The target was a TonB C-terminal domain-containing protein from Cloacibacterium.

Target sequence: MKTISVTIFLVIFSFGFSQQNDEFKRVKMYFDSQKQLINTEFQKKYNSETNLFVKENLKKDYNYFIQKIDSVRNVAYLGALIRVKNNEGLKNINAKNEEIEFQNVQTPEFPNGIDALREKVASLFYSKGIEYCKNELNTTVSFVVDENGSITDIKAEGENISFNKQAEIAMYLISEKFTKPALQKGNAVKYAFRMPLSIKFE

Starting nanobody, numbered sequentially along the chain: EVQLVESGGGLVQAGGSLRLSCAASGFTFEVVRHGWYRQAPGKQRVVVASILGERGIFYPDSVKGRFTISRDNAKNTVYLQMNSLKPEDTAVYYCAKRFDTEDGWYHWGQGTQVTVSS

All structures and binding outcomes described here were predicted by computation rather than measured.

The first design carried L52S, G56A and I57T in CDR2. L52 had packed against target A122, S123 and I199, G56 had grazed target I199 to F201, and I57 had shared a backbone hydrogen bond with target K200. For these mutations, predicted binding was lower, and the starting nanobody remained the template for further changes. In a shifted pose, T57 kept the backbone bond and A56 met target F201, but S52 only brushed target S127. Losing the leucine's nonpolar packing may have outweighed the new contact.

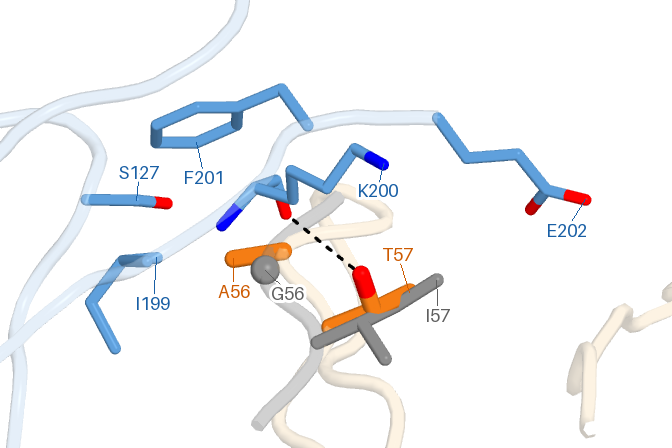
Binder I57T and G56A near target I199 to E202, with old side chains gray, new ones orange and target residues blue. In every panel, a dashed line is a polar contact in that particular model; the text goes by what most predictions agree on, which may be fewer bonds.

Design 2 combined V31N, R55G and T101F. V31 had grazed target Y62 and I66, R55 had paired its backbone with target E202, and T101 had rested on target D32 and K35. With these mutations, predicted affinity rose, and this design became the template. N31 packed against target Y62, G55 lost the backbone bond, and F101 covered target D32, K35, Q36 and N39. A ring spanning successive helical turns plausibly buried more surface than threonine, although no mutation was tested alone.

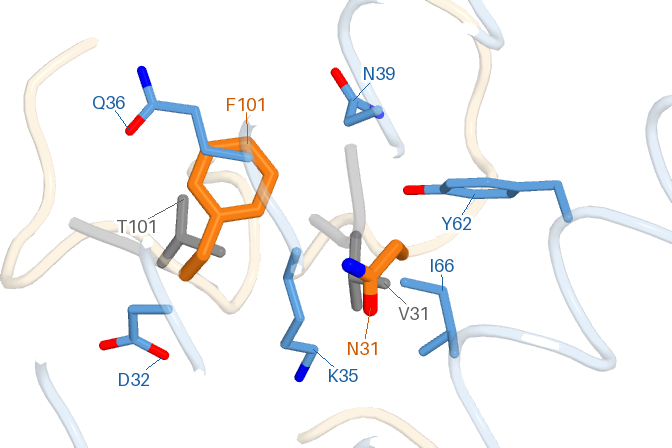
Binder T101F and V31N near target D32, K35, Q36, N39 and Y62.

Design 3 introduced R33K, F58I and F101W. R33 had hydrogen-bonded to the backbone of target S123, F58 had covered target R118, E119 and A122, and F101 had spanned target D32 to N39. Modelled binding under these mutations was greatly impaired. I58 and W101 kept the same partners, while K33 touched target S123 without the bond. That loss or a poorer fit may have contributed, but the contacts did not explain so large a drop.

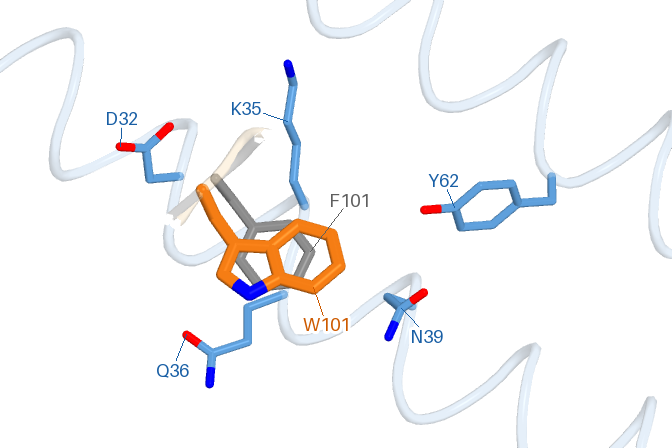
Binder F101W beside target D32, K35, Q36 and N39.

Design 4 paired T28D with G55E. T28 had hydrogen-bonded to target Q43 and leaned on target Y46, while G55 had skimmed target K200 to E202. The predicted interface was much worse than the template's. D28 retained only glancing contacts, and E55 bonded to target Y132. Trading threonine's interactions for a charge without a firm partner may have been costly.

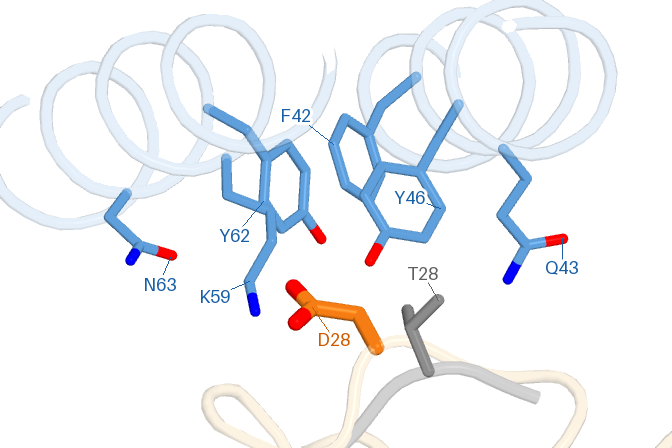
Binder T28D near target Q43, Y46, K59 and Y62.

Design 5 carried E30W and W105R. E30 had lain against target K59 and Y62, and W105 had scarcely reached target E119. For this pair, predicted binding was about steady, and the template was kept. W30 packed against target F42, Y46 and K59, whereas R105 found no lasting partner. Either both positions were tolerant or their effects cancelled.

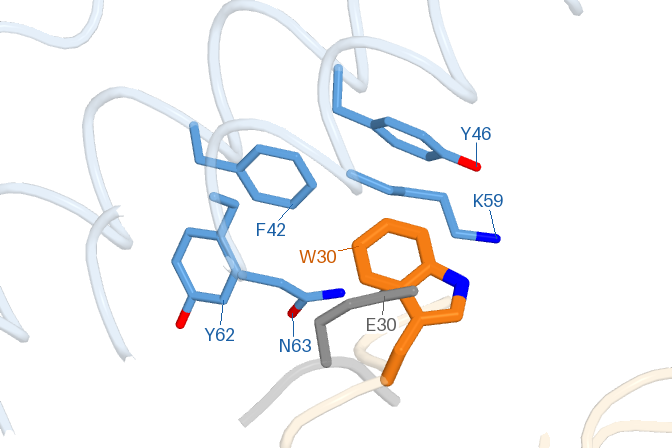
Binder E30W near target F42, Y46 and K59.

Design 6 combined E30I with S50D. E30 had contacted target K59 and Y62, and S50 had hydrogen-bonded to target E119. With these mutations, predicted affinity fell sharply, and the nanobody could not be placed reliably. Aspartate would have set one carboxylate against another at target E119, probably replacing a hydrogen bond with repulsion.

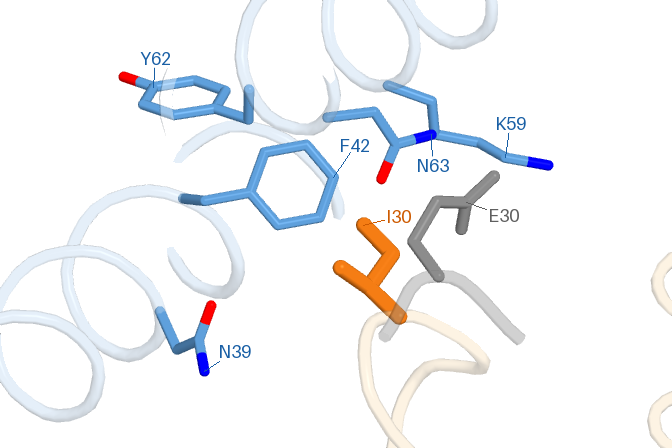
Binder E30I near target K59, Y62 and N63.

Design 7 introduced E30D, I57D and F58A. E30 had touched target K59 and Y62, I57 had lain along target K200 and E202, and F58 had covered target R118, E119 and A122. Computed binding under these mutations was severely impaired, with no dependable pose. Alanine presumably left the ring's space unfilled, and D57 may have repelled target E202.

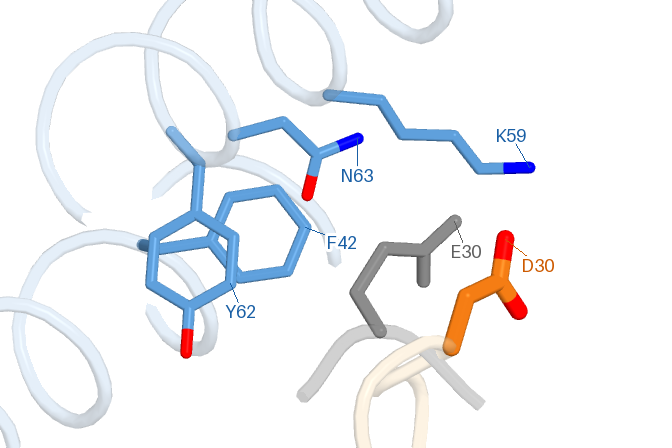
Binder E30D, overlaid on the template's pose, near target K59 and Y62.

Design 8 carried E54M, I57Y and F58N. E54 had hydrogen-bonded to target S127 and K128 despite lying near the acidic target D70. I57 had paired with target K200, and F58 had covered target R118, E119 and A122. The modelled interface was far poorer than the template's, and its geometry was uncertain. Removing both a good hydrogen-bond acceptor and an aromatic surface offered a plausible explanation.

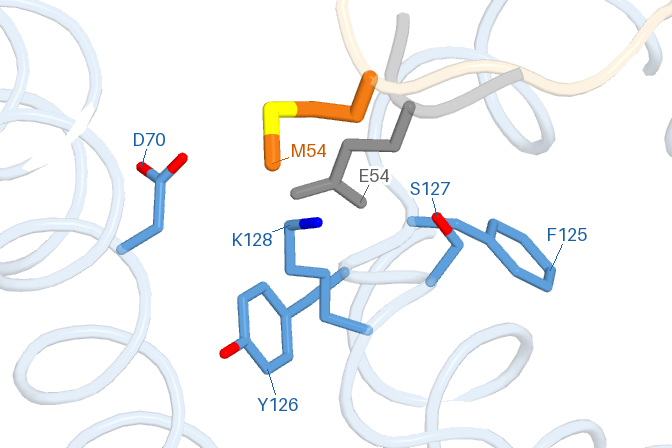
Binder E54M, overlaid on the template's pose, near target D70, S127 and K128.

Design 9 paired R33H with R98Q. R33 had bonded to the backbone of target S123, which R98 had touched only lightly. For these mutations, predicted binding was much lower. H33 kept the hydrogen bond and Q98 made no stable contact, so the local changes explained little. Two fewer positive charges near target E119 may have mattered, since R98 had formed a salt bridge with it in the starting complex.

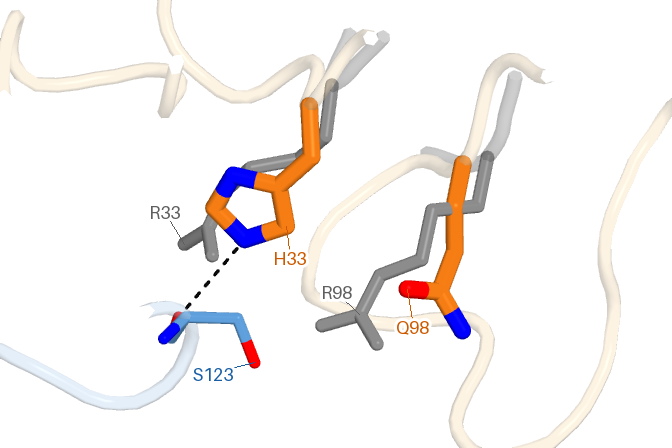
Binder R33H and R98Q beside target S123.

Design 10 introduced G56D and Y59D. G56 had skimmed target I199 to F201, and Y59 had rested on target K200. With this pair, expected affinity fell steeply, and no reliable complex emerged. A carboxylate probably suited the nonpolar target I199 and F201 poorly, while D59 lacked a ring to lay against the lysine's hydrocarbon stem.

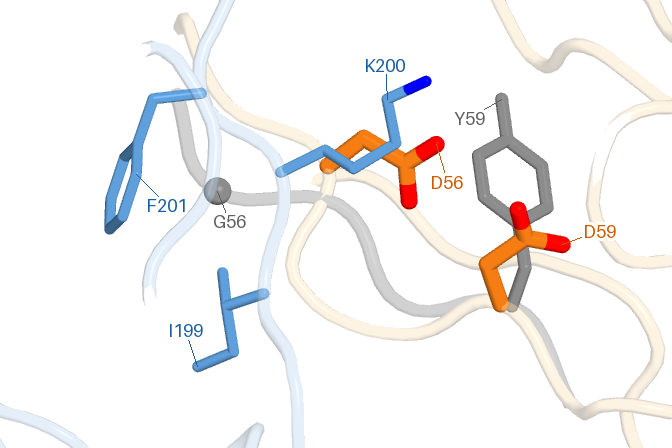
Binder G56D and Y59D, overlaid on the template's pose, beside target I199, K200 and F201.

Design 11 combined E54M, F58R and W105Y. E54 had bonded to target S127 and K128, F58 had covered target R118, E119 and A122, and W105 had grazed target E119. Predicted binding under these mutations was greatly impaired, leaving the pose unresolved. Methionine was unlikely to reproduce the glutamate's hydrogen bonds, and R58 may have been repelled by target R118.

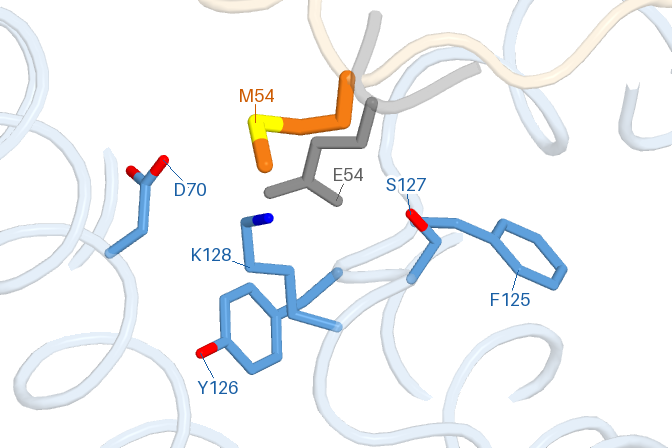
Binder E54M, overlaid on the template's pose, near target F125 to K128.

Design 12 carried L52T and F101L. L52 had packed against target A122, S123 and I199, and F101 against target D32, K35, Q36 and N39. The computed interface was much worse than the template's. T52 hardly reached the target, and L101 retained only target K35 and Q36. Both replacements were apparently too small to cover the same surface.

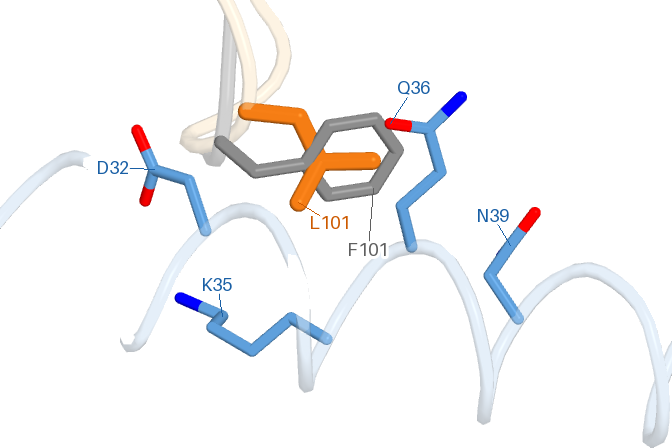
Binder F101L beside target D32, K35, Q36 and N39.

Design 13 introduced I57P, D100L and F101S. I57 had paired its backbone with target K200, D100 had formed a salt bridge with target K35, and F101 had spanned target D32 to N39. For these mutations, predicted binding was far lower, with no trustworthy placement. Proline lacks a backbone amide hydrogen, leucine a charge and serine a ring, so each interaction may have suffered.

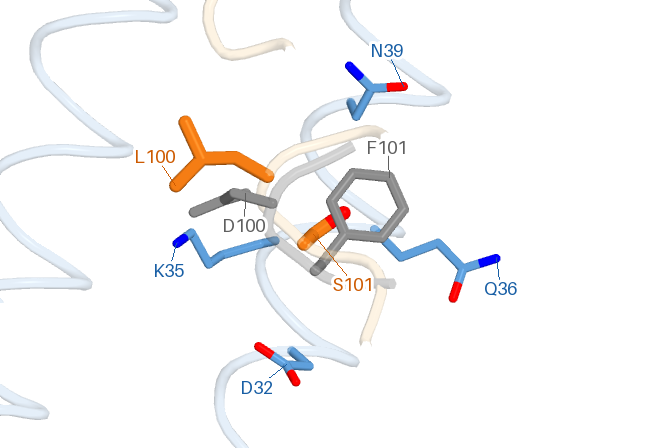
Binder F101S and D100L, overlaid on the template's pose, near target D32, K35, Q36 and N39.

Design 14 combined E30S, E54G and D100I. E30 had contacted target K59 and Y62, E54 had bonded to target S127 and K128, and D100 had paired with target K35. With these mutations, modelled affinity fell sharply. The pose moved, S30 and G54 made only marginal contact, and I100 met target Y62. The new packing presumably failed to compensate for the lost polar interactions.

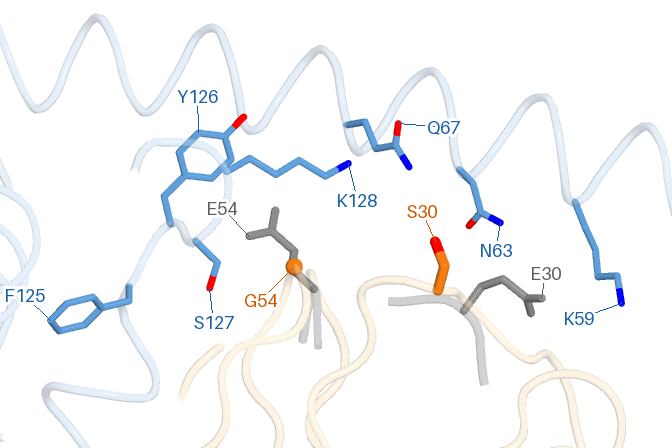
Binder E54G and E30S near target K59, N63, S127 and K128.

Design 15 carried T28V, R33N and R98E. T28 had engaged target Q43 and Y46, while R33 had bonded to target S123 and R98 had brushed it. Expected binding under these mutations was severely impaired, and the arrangement of the chains was uncertain. Valine removed a hydroxyl, asparagine may have been too short to reach target S123, and E98 may have repelled target E119.

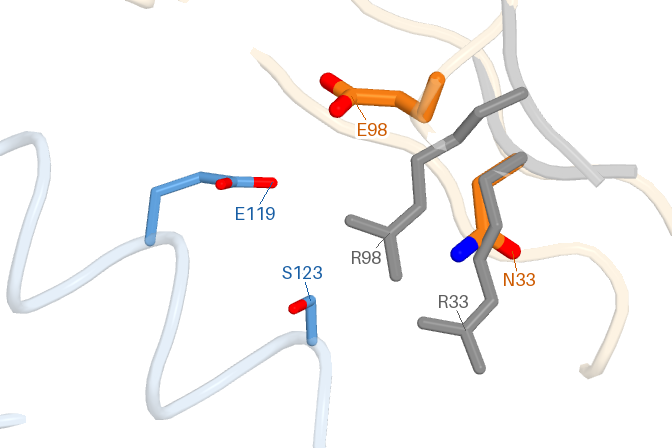
Binder R33N and R98E, overlaid on the template's pose, near target E119 and S123.

Design 16 introduced T28V, F58T and F101N. T28 had contacted target Q43 and Y46, and F58 and F101 had covered the target helices around E119 and K35, respectively. The predicted interface was far weaker than the template's, and no pose was well supported. Small polar residues probably could not replace the two broad aromatic contacts.

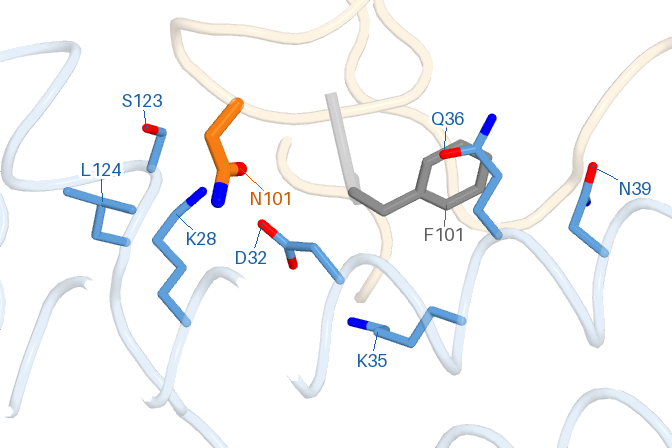
Binder F101N, overlaid on the template's pose, near target D32, K35, Q36 and N39.

Design 17 paired G56I with F99D. G56 had skimmed target I199 to F201, and F99 had rested on target N39. For this pair, predicted binding was higher, and the design became the template. I56 packed among target F125, S127, I199 and F201, while D99 had no persistent contact. Binder R71 gained a salt bridge to target E202 and binder Y37 a hydrogen bond to target E119, although binder T28 released target Q43 and Y46. Filling a largely hydrophobic patch was the likeliest benefit, but the two mutations were not separated.

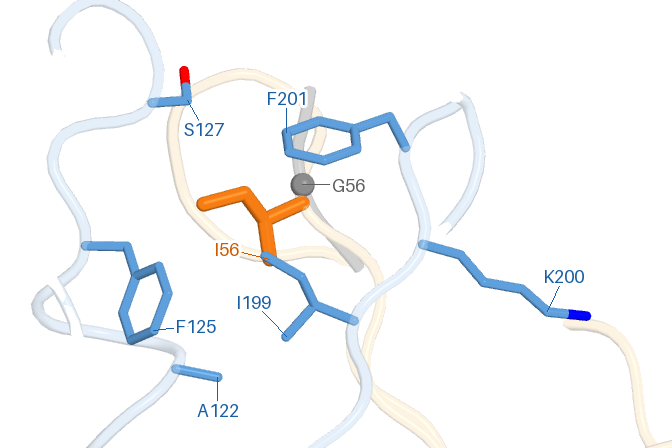
Binder G56I near target F125, S127, I199 and F201.

Design 18 combined L52T, G55V and E102R. In the new template, L52 had packed against target A122 and S123, G55 had paired its backbone with target E202, and E102 had grazed target K28 and L124. With these mutations, predicted affinity fell steeply. V55 kept the backbone bond, but T52 lost target A122, R102 found no stable partner, and binder E54 lost its packing against target Y126 and S127. As in designs 1 and 12, a smaller polar residue at position 52 may have loosened CDR2.

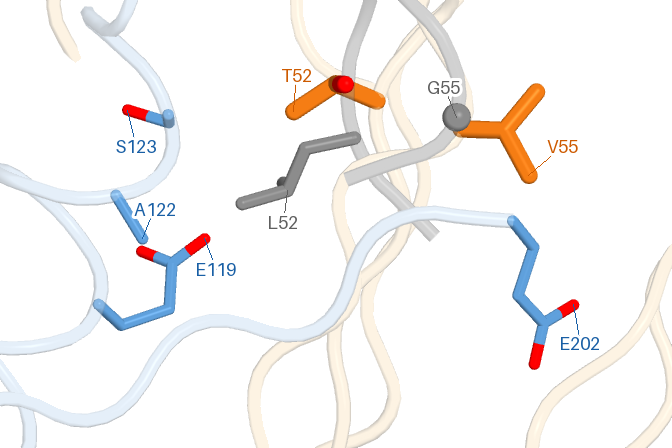
Binder G55V and L52T near target A122, S123 and E202.

Design 17 was the best overall and was predicted to bind far better than the starting nanobody. It carried V31N, R55G, G56I, F99D and T101F.

Final sequence: EVQLVESGGGLVQAGGSLRLSCAASGFTFENVRHGWYRQAPGKQRVVVASILGEGIIFYPDSVKGRFTISRDNAKNTVYLQMNSLKPEDTAVYYCAKRDDFEDGWYHWGQGTQVTVSS

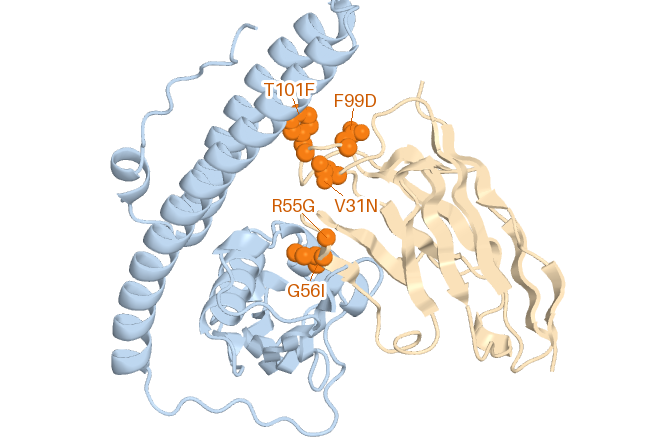
The final complex, with the target pale blue, the binder pale orange and side chains that differ from the start as orange spheres.

Overall, the predictions favored an interface centered on the binder's CDR2, with leucine at 52 against target A122 and S123, a hydrophobic side chain at 56 among target F125, I199 and F201, and backbone pairing from 55 and 57 to target E202 and K200. They also favored phenylalanine at binder positions 58 and 101, each lying on a target helix. Polar support came from binder Y37 and S50 at target E119, binder R33 at target S123 and binder E54 at target S127, with salt bridges from binder K64, R71 and D103 to target E136, E202 and K28, respectively. Contacts from binder positions 27 to 31 appeared more dispensable.

The predictions disfavored designs that shortened binder L52, replaced F58 or F101, removed R33, E54 or R98, or placed acidic residues against target E119 or the target strand around K200. Because mutations were always made in combination, these preferences for individual positions remained inferences.